# Antibody substitutions at the surface of a G39P domain protein

The starting design is an antibody Fv modelled against a bacterial protein containing the N-terminal domain of replicative helicase inhibitor G39P.

Target: MTEDQADYILAQLSVAFPGKPLSVEEVRYWGEKLGPYEFDEAMAAVTLVEDNCRFWPSWAEYKEYLRACRKRPYYELPKGTAMPLSPEEVAKYIQEAREQLRKKAGCGG

Starting design: VH: EVQLQESGPSLVKPSQTLSLTCSVTGDYASLLAVSWIRKFPGNKLEYMGYIKIDDITHYHPSLKSRISITRDTSKNQHYLQLSSVTTEDTATYYCANLNGSYWGEGTLVTVSA VL: DIVLTQSPATLSVTPGDSVSLSCRASQSVSIYLHWYQQKSHESPRLLIKYASTLLSGIPSRFSGSGSGTDFTLSINSVETEDFGMYFCQQGYNETFTFGGGTKLEIK

Predicted starting complex, target first:
Amino acid sequence: MTEDQADYILAQLSVAFPGKPLSVEEVRYWGEKLGPYEFDEAMAAVTLVEDNCRFWPSWAEYKEYLRACRKRPYYELPKGTAMPLSPEEVAKYIQEAREQLRKKAGCGG
Amino acid sequence: EVQLQESGPSLVKPSQTLSLTCSVTGDYASLLAVSWIRKFPGNKLEYMGYIKIDDITHYHPSLKSRISITRDTSKNQHYLQLSSVTTEDTATYYCANLNGSYWGEGTLVTVSA
Amino acid sequence: DIVLTQSPATLSVTPGDSVSLSCRASQSVSIYLHWYQQKSHESPRLLIKYASTLLSGIPSRFSGSGSGTDFTLSINSVETEDFGMYFCQQGYNETFTFGGGTKLEIK
């Protein structure tokens, strides 16, 4: 998936599992790990972890749901899954998080 | 859709082990993380514990010495065992997915001499 | 354990009234507060997760608000199918807990 698609996945997880600010290292780690996966599979996995995880999943947990979604090329959202953010909301959320991390870490964009 | 159904005895004697089964059917049934919740007489709910798909369990501290939650992914079944029951364990027992969006119908278990 | 205190214990209303049910936590649970409805002889039904996220299929007359320790479930224009028990549940730490419930009953 693209970097923008990976950022969207991270935004969805951040909304689903609030209270943990992402570090620059975490954004990079998840971005690298998500890269080989298809966006639609990763979105299906987000809905599964929302039903089955209490906190932000470890990569190991999330990967198990990703592997299951690859075996089923189509996945319907479970009943009671939270509605996804709009693309506009995602962009706003991710930009705010990146700006905060850049100010804190001193990273040049 | 996912469906959950509890099964097991409706009557258990004090000091015995209560054993219940949650059968899961539907799409992605083998990937469901399952919780056990009970409702006491008087409409009080207790979250007993849960099991995740990596088999990591979390139990309510008051039950930790007596409770076991396990699963069999080949059967899409989850199991609750509660040892050394007393009349205080009389309740309706539910299984649900971890975020609470799917529930079984519940099964009443009475602990009586 | 995080104790959740729901008030009032019983709320008697006429269909068409608007109501608010309170849930207060003994310590901050951030937004990890969920609301369930349970009608007689039925299983609990999740209405709202993470304080304010309405589940798909739940009527828009239900809403939730709050964060930290003070949470509210609101029902705008109560309908006859809304009568029953309402529970809050926190998922902030490993030991999930429920409130004692509020009974919504017809006047």

Numbering is sequential along each chain, and residues labelled heavy or light belong to the antibody. The heavy chain lies across helices of the target. Heavy Y28, L31 and I53 rest against a patch that includes target L48, Y65 and A68, and heavy K52 forms a salt bridge with target E61. Heavy A33, L98 and N99 meet target E50 to N52, while the light chain reaches the loop residues P18 and R54.

All structures and effects here come from computation, and none from experiment. Each candidate is compared with its parent, the best design up to that point.

## Heavy S30R and light I31T

The first candidate changes S to R at heavy position 30 and I to T at light position 31. The serine has no stable partner, while the isoleucine rests against target P18. The pair is expected to hurt, and the complex cannot be modelled reliably. Losing nonpolar cover over the proline may matter, but the substitutions cannot be separated.

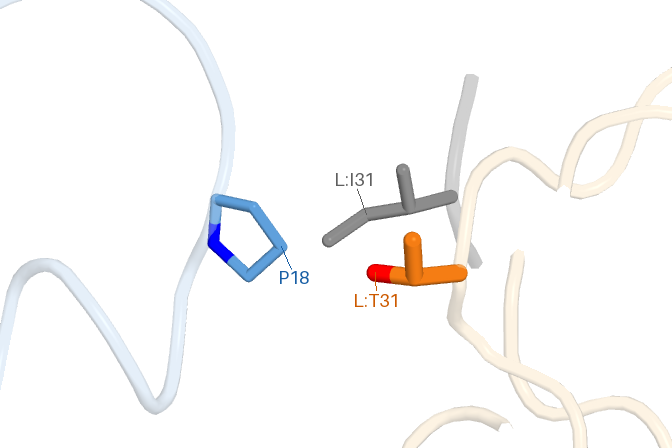
Light I31T beside target P18, with the old side chain in gray, the new one in orange and the target in blue. Only one of the repeated predictions is pictured each time, with dashes for its possible hydrogen bonds; the text goes by what most predictions agree on, which may be fewer bonds.

## Light K49V and Y92G

K to V at light position 49 accompanies Y to G at light position 92. The framework lysine grazes target E50, and the CDR-L3 tyrosine grazes target F55. This candidate underperforms in silico, with an uncertain placement. Removing a positive charge near the glutamate is one possible cost.

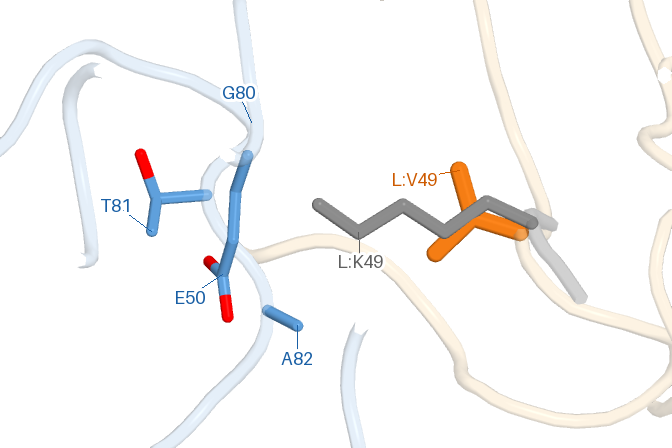
Light K49V, laid onto the parent's pose, with target E50, G80, T81 and A82.

## Heavy I53L

I to L at heavy position 53 alters a CDR-H2 residue lying against target E64 and Y65. The substitution is predicted to be deleterious, and no dependable pose emerges. Since the two residues are isomers, side-chain shape probably matters here.

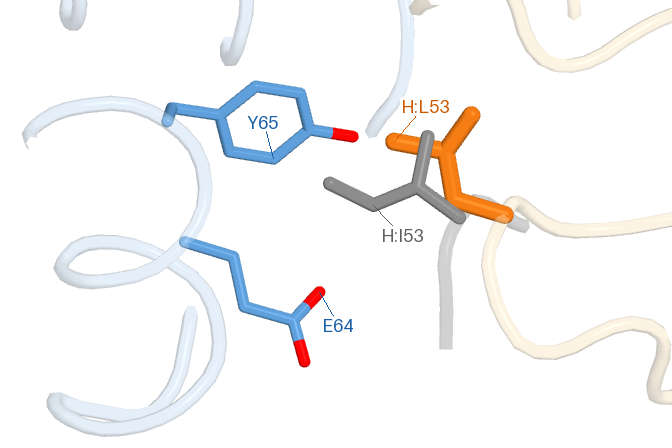
Heavy I53L with target E64 and Y65.

## Light Y50L and T95I

Y to L at light position 50 replaces a ring that brushes target A16 and F17. It comes with T to I at light position 95, which has no lasting contact. Together they are expected to hurt. The pose is uncertain, and such faint starting contacts do not explain the result.

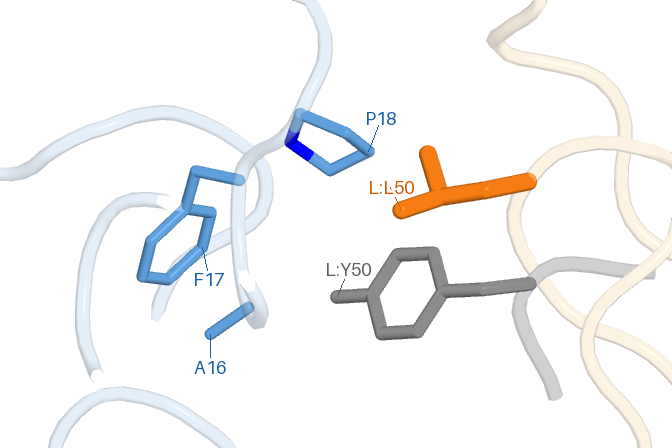
Light Y50L with target A16, F17 and P18.

## Light Y92G

Y to G at light position 92 now appears alone, removing the ring at the edge of target F55. It is predicted to be neutral, although its pose is unreliable. The ring seems to contribute little, which tentatively points to light K49V as the cost in the earlier pair. The starting design remains the parent.

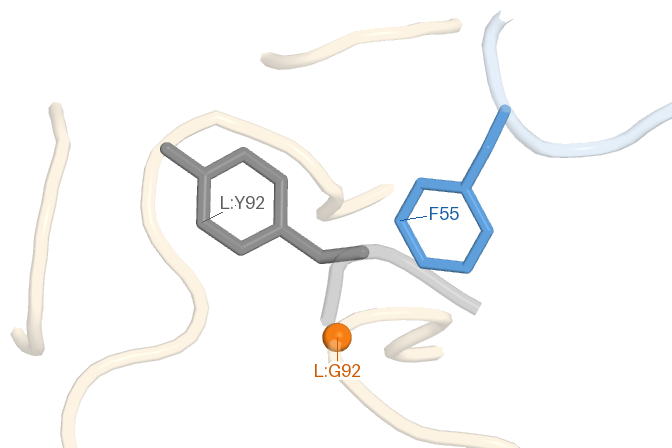
Light Y92G with target F55.

## Heavy N99M

N to M at heavy position 99 changes a CDR-H3 residue that touches target D51 and hydrogen-bonds to the backbone of target E50. The candidate strongly outperforms in silico and becomes the parent.

The methionine lies against target D51 and R54, and its backbone bonds to that of D51. Heavy S101 gains a hydrogen bond to D51, while heavy D54 no longer sits close to the like charge of target E61. The longer, flexible side chain probably lets the loop settle into a better fit.

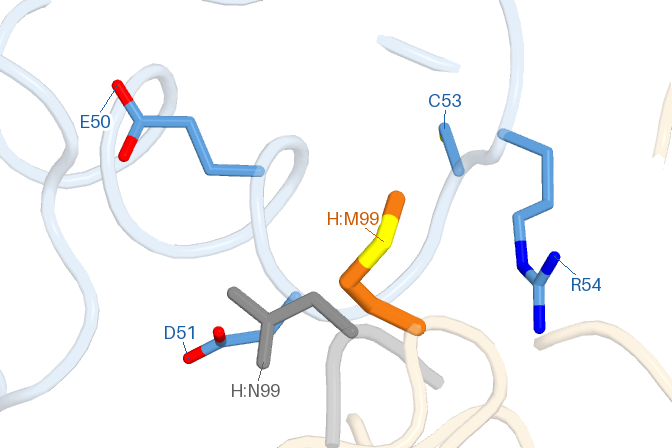
Heavy N99M with target E50, D51, C53 and R54.

## Heavy A33P

A to P at heavy position 33 affects a residue that touches target N52 and bonds to it through the backbone. This is expected to hurt badly, and the antibody finds no convincing placement. Proline lacks an amide hydrogen and restricts the backbone, and either property could disrupt that bond.

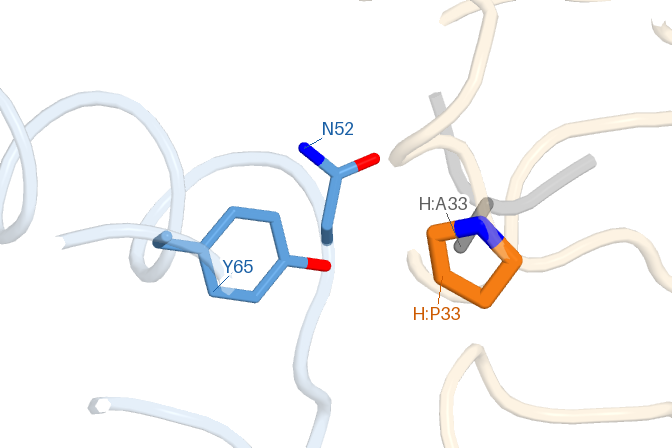
Heavy A33P with target N52 and Y65.

## Heavy L98S and light G91T

L to S at heavy position 98 is paired with G to T at light position 91. In the parent, the leucine contacts target N52 and R54, with a backbone hydrogen bond to R54. The glycine skims target R54 and F55. The combination is predicted to be strongly deleterious.

The serine adds a hydrogen bond to R54 but stops packing against it, and the threonine now touches that arginine. Heavy S101 loses its bond to target D51, and heavy D54 again approaches target E61. The parent's fit appears to be disturbed, though neither substitution can be singled out.

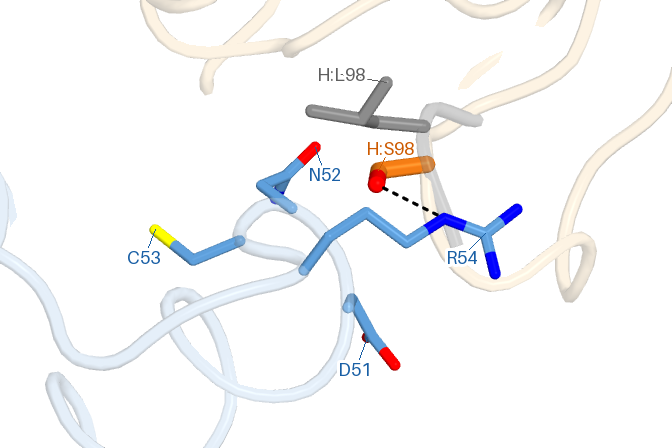
Heavy L98S with target D51, N52, C53 and R54.

## Heavy A33K

A to K at heavy position 33 lengthens the side chain beside target N52, the partner of the alanine's backbone bond. The candidate underperforms in silico.

The lysine keeps that bond, adds another to the N52 backbone and forms a salt bridge with target E61. However, heavy K52 loses its own bridge to E61, and heavy I53 leaves target Y65. The new charge seems to displace an existing interaction at some cost to packing.

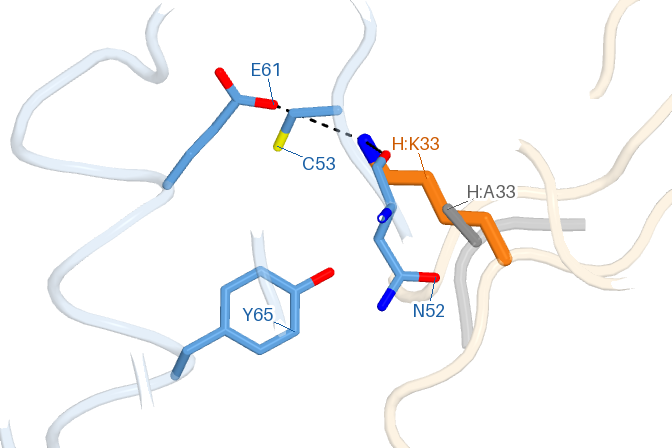
Heavy A33K with target N52, C53, E61 and Y65.

## Heavy N97Y

N to Y at heavy position 97 replaces an asparagine that hydrogen-bonds to the backbone of target D51. The substitution is expected to hurt severely and yields no trustworthy pose. A bulky ring is unlikely to reproduce the short amide's bonding geometry.

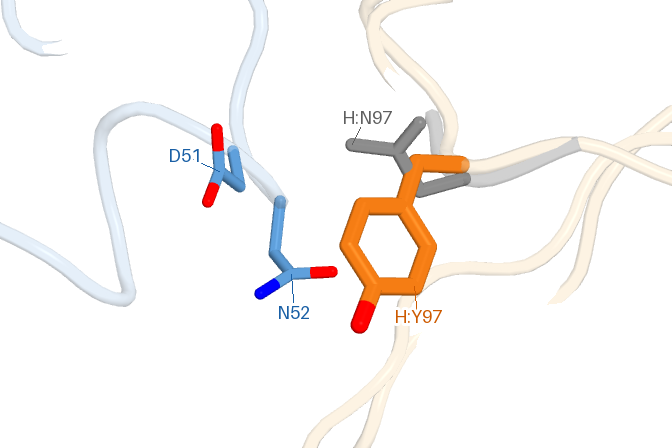
Heavy N97Y, laid onto the parent's pose, with target D51 and N52.

## Heavy L98F

L to F at heavy position 98 puts a ring where leucine fits against target N52 and R54. The candidate underperforms by a wide margin in silico, and its placement is unresolved. The space may be too tight for phenylalanine.

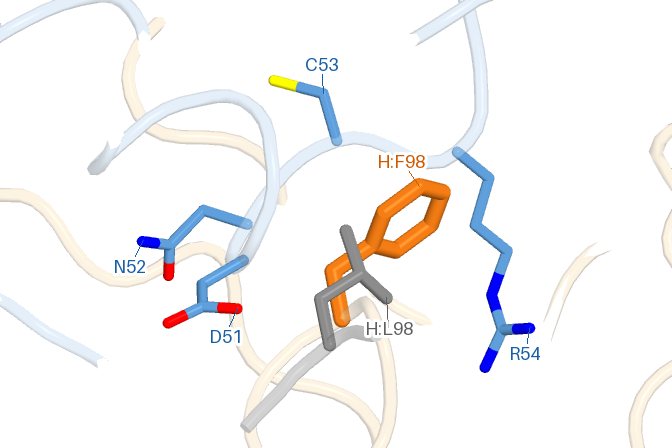
Heavy L98F with target D51, N52, C53 and R54.

## Heavy L98T

L to T at heavy position 98 offers target N52 and R54 a smaller, more polar neighbour. It is predicted to be deleterious. Threonine keeps both contacts and the backbone bond to R54, so no lost partner explains the decline. Leucine may simply fill the space better.

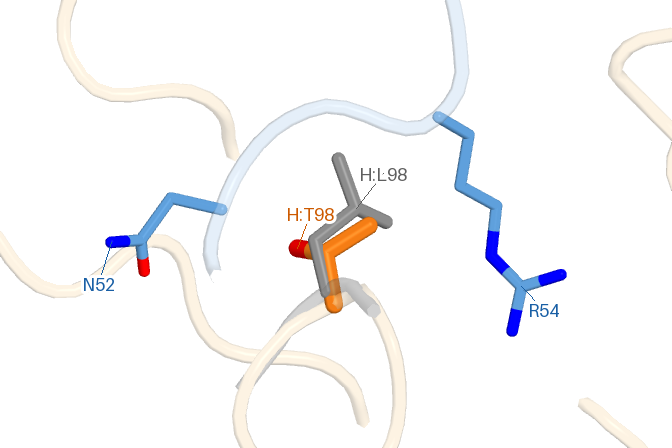
Heavy L98T with target N52 and R54, the parent laid onto the new pose.

## Heavy N97H and light Y32F

N to H at heavy position 97 comes with Y to F at light position 32. The asparagine bonds to the backbone of target D51, and the tyrosine now leans on target F55. The pair is expected to hurt greatly, and the pose is uncertain. Another ring at heavy 97 could be responsible, but so could the missing tyrosine hydroxyl.

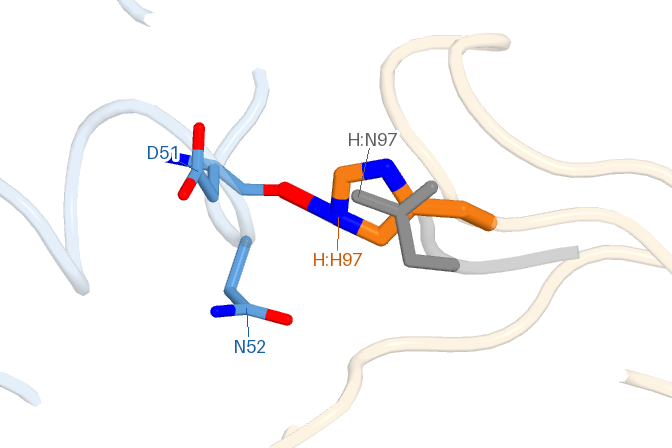
Heavy N97H with target D51 and N52.

## Light F96L

F to L at light position 96 shrinks a CDR-L3 side chain resting against target R54. The substitution is predicted to be beneficial and is carried forward.

Leucine keeps the contact. Heavy Y50 gains a hydrogen bond to R54, while heavy L98 and light Q89 lose theirs. Heavy M99 also reaches target C53, and heavy Y102 meets target P78. The smaller side chain plausibly lets the arginine sit more favorably between the chains.

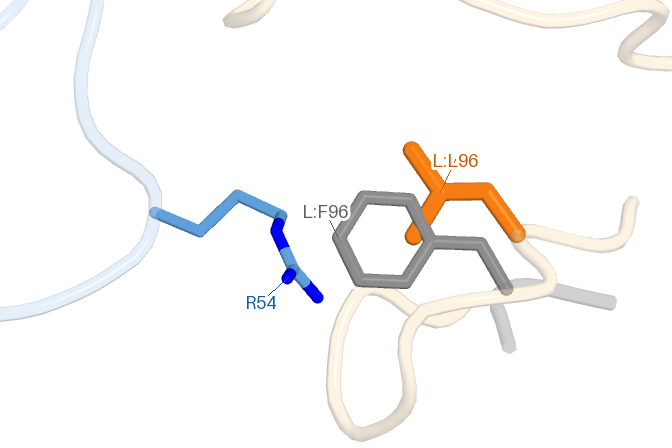
Light F96L with target R54.

## Light L55V and G91A

L to V at light position 55 joins G to A at light position 91. The leucine touches target G80, and the glycine's backbone now bonds to target R54. This candidate underperforms sharply in silico.

Valine loses steady contact with the target. Alanine keeps the backbone bond and presses against R54, but heavy Y50 loses its bond to that arginine. Crowding around R54, the lost G80 contact or both could account for the decline.

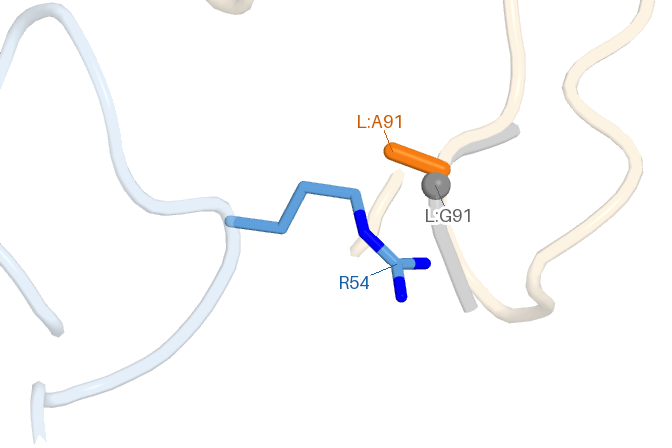
Light G91A with target R54.

## Heavy L31G and L32Y

CDR-H1 receives L to G at heavy position 31 and L to Y at heavy position 32. The first leucine lies against target Y65 and A68, while the second only brushes target N52. The pair is expected to help, and this candidate becomes the parent.

The glycine backbone bonds to target N52. The tyrosine spreads over target L48, D51 and N52 and hydrogen-bonds to D51, while heavy Y28 gains contact with target A44. Glycine's flexibility may help seat the ring, but the credit belongs to the pair.

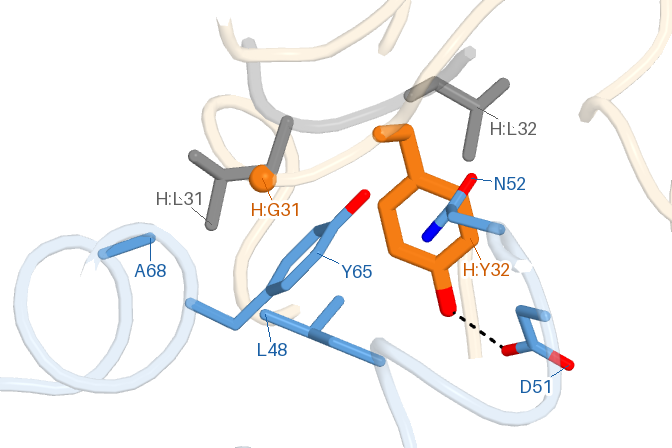
Heavy L31G and L32Y with target L48, D51, N52, Y65 and A68.

## Heavy Y32R

Y to R at heavy position 32 replaces the ring that covers target L48, D51 and N52 and bonds to D51. The substitution is predicted to be deleterious. Arginine still touches L48 and forms a salt bridge with D51, but no longer lies against D51 or N52. Charge pairing apparently cannot make up for the ring's broad contact.

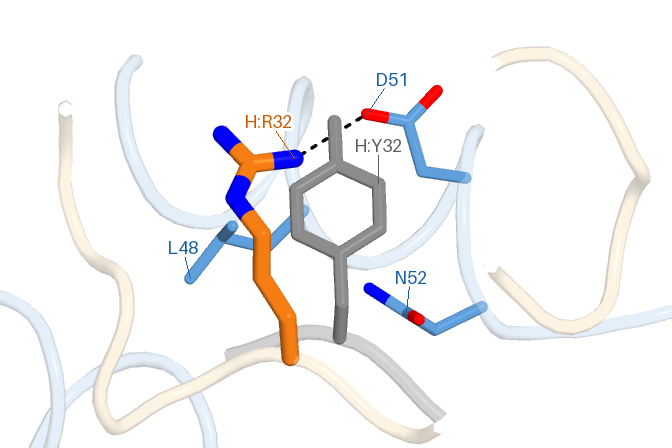
Heavy Y32R with target L48, D51 and N52.

## Heavy N97R

N to R at heavy position 97 exchanges the amide bonded to the backbone of target D51 for a long cation. It is expected to hurt substantially.

Arginine touches D51 and forms a salt bridge with it, but the bond to its backbone disappears. Heavy Y32 also loses its hold on D51, and heavy M99 leaves target N52. As with the rings tried here, a larger residue seems to upset a closely fitted network.

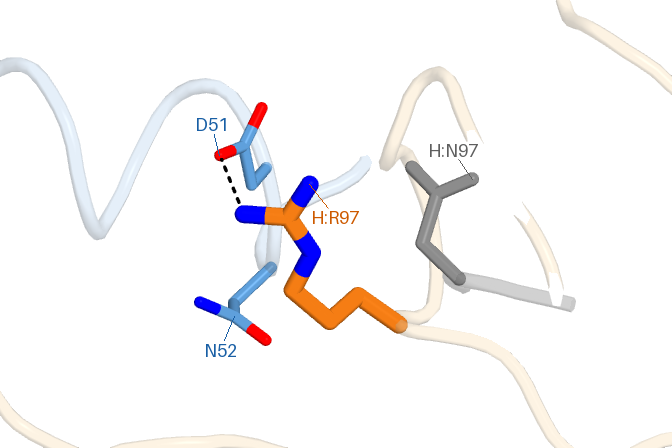
Heavy N97R with target D51 and N52.

## The resulting design and what the target favors

The best design carries heavy L31G, L32Y and N99M with light F96L. It far outperforms the starting design in silico, and its interface is predicted with confidence.

Final design: VH: EVQLQESGPSLVKPSQTLSLTCSVTGDYASGYAVSWIRKFPGNKLEYMGYIKIDDITHYHPSLKSRISITRDTSKNQHYLQLSSVTTEDTATYYCANLMGSYWGEGTLVTVSA VL: DIVLTQSPATLSVTPGDSVSLSCRASQSVSIYLHWYQQKSHESPRLLIKYASTLLSGIPSRFSGSGSGTDFTLSINSVETEDFGMYFCQQGYNETLTFGGGTKLEIK

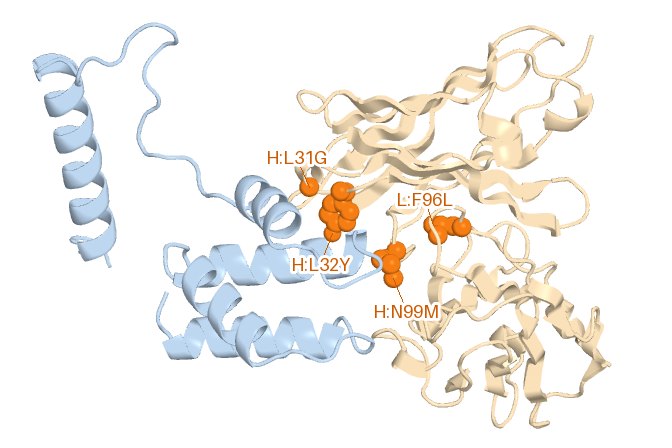
The whole final complex, with the target in pale blue, the antibody in pale orange and the side chains that differ from the start as orange spheres.

The predictions favor a close fit around target D51 to R54. At D51 and N52, they favor a short amide at heavy 97, leucine at heavy 98 and a flexible methionine at heavy 99. In CDR-H1, they favor glycine at heavy 31 together with tyrosine at heavy 32, followed by a small alanine whose backbone bonds to N52.

Target R54 is best served in these models by leucine at light 96, with hydrogen bonds from heavy Y50 and the light CDR-L3 backbone. Both candidates that enlarge light G91 fare poorly, though each carries a second substitution. Farther out, heavy K52 pairs with target E61, and isoleucine is preferred to leucine at heavy 53, against target E64 and Y65.

The predictions disfavor proline at heavy 33, bulk at heavy 97, and either a ring or a small polar residue at heavy 98. They also caution against adding positive charge merely because an acid is near. At heavy 32, 33 and 97, a new salt bridge comes at the expense of existing contacts, and each such candidate is expected to hurt.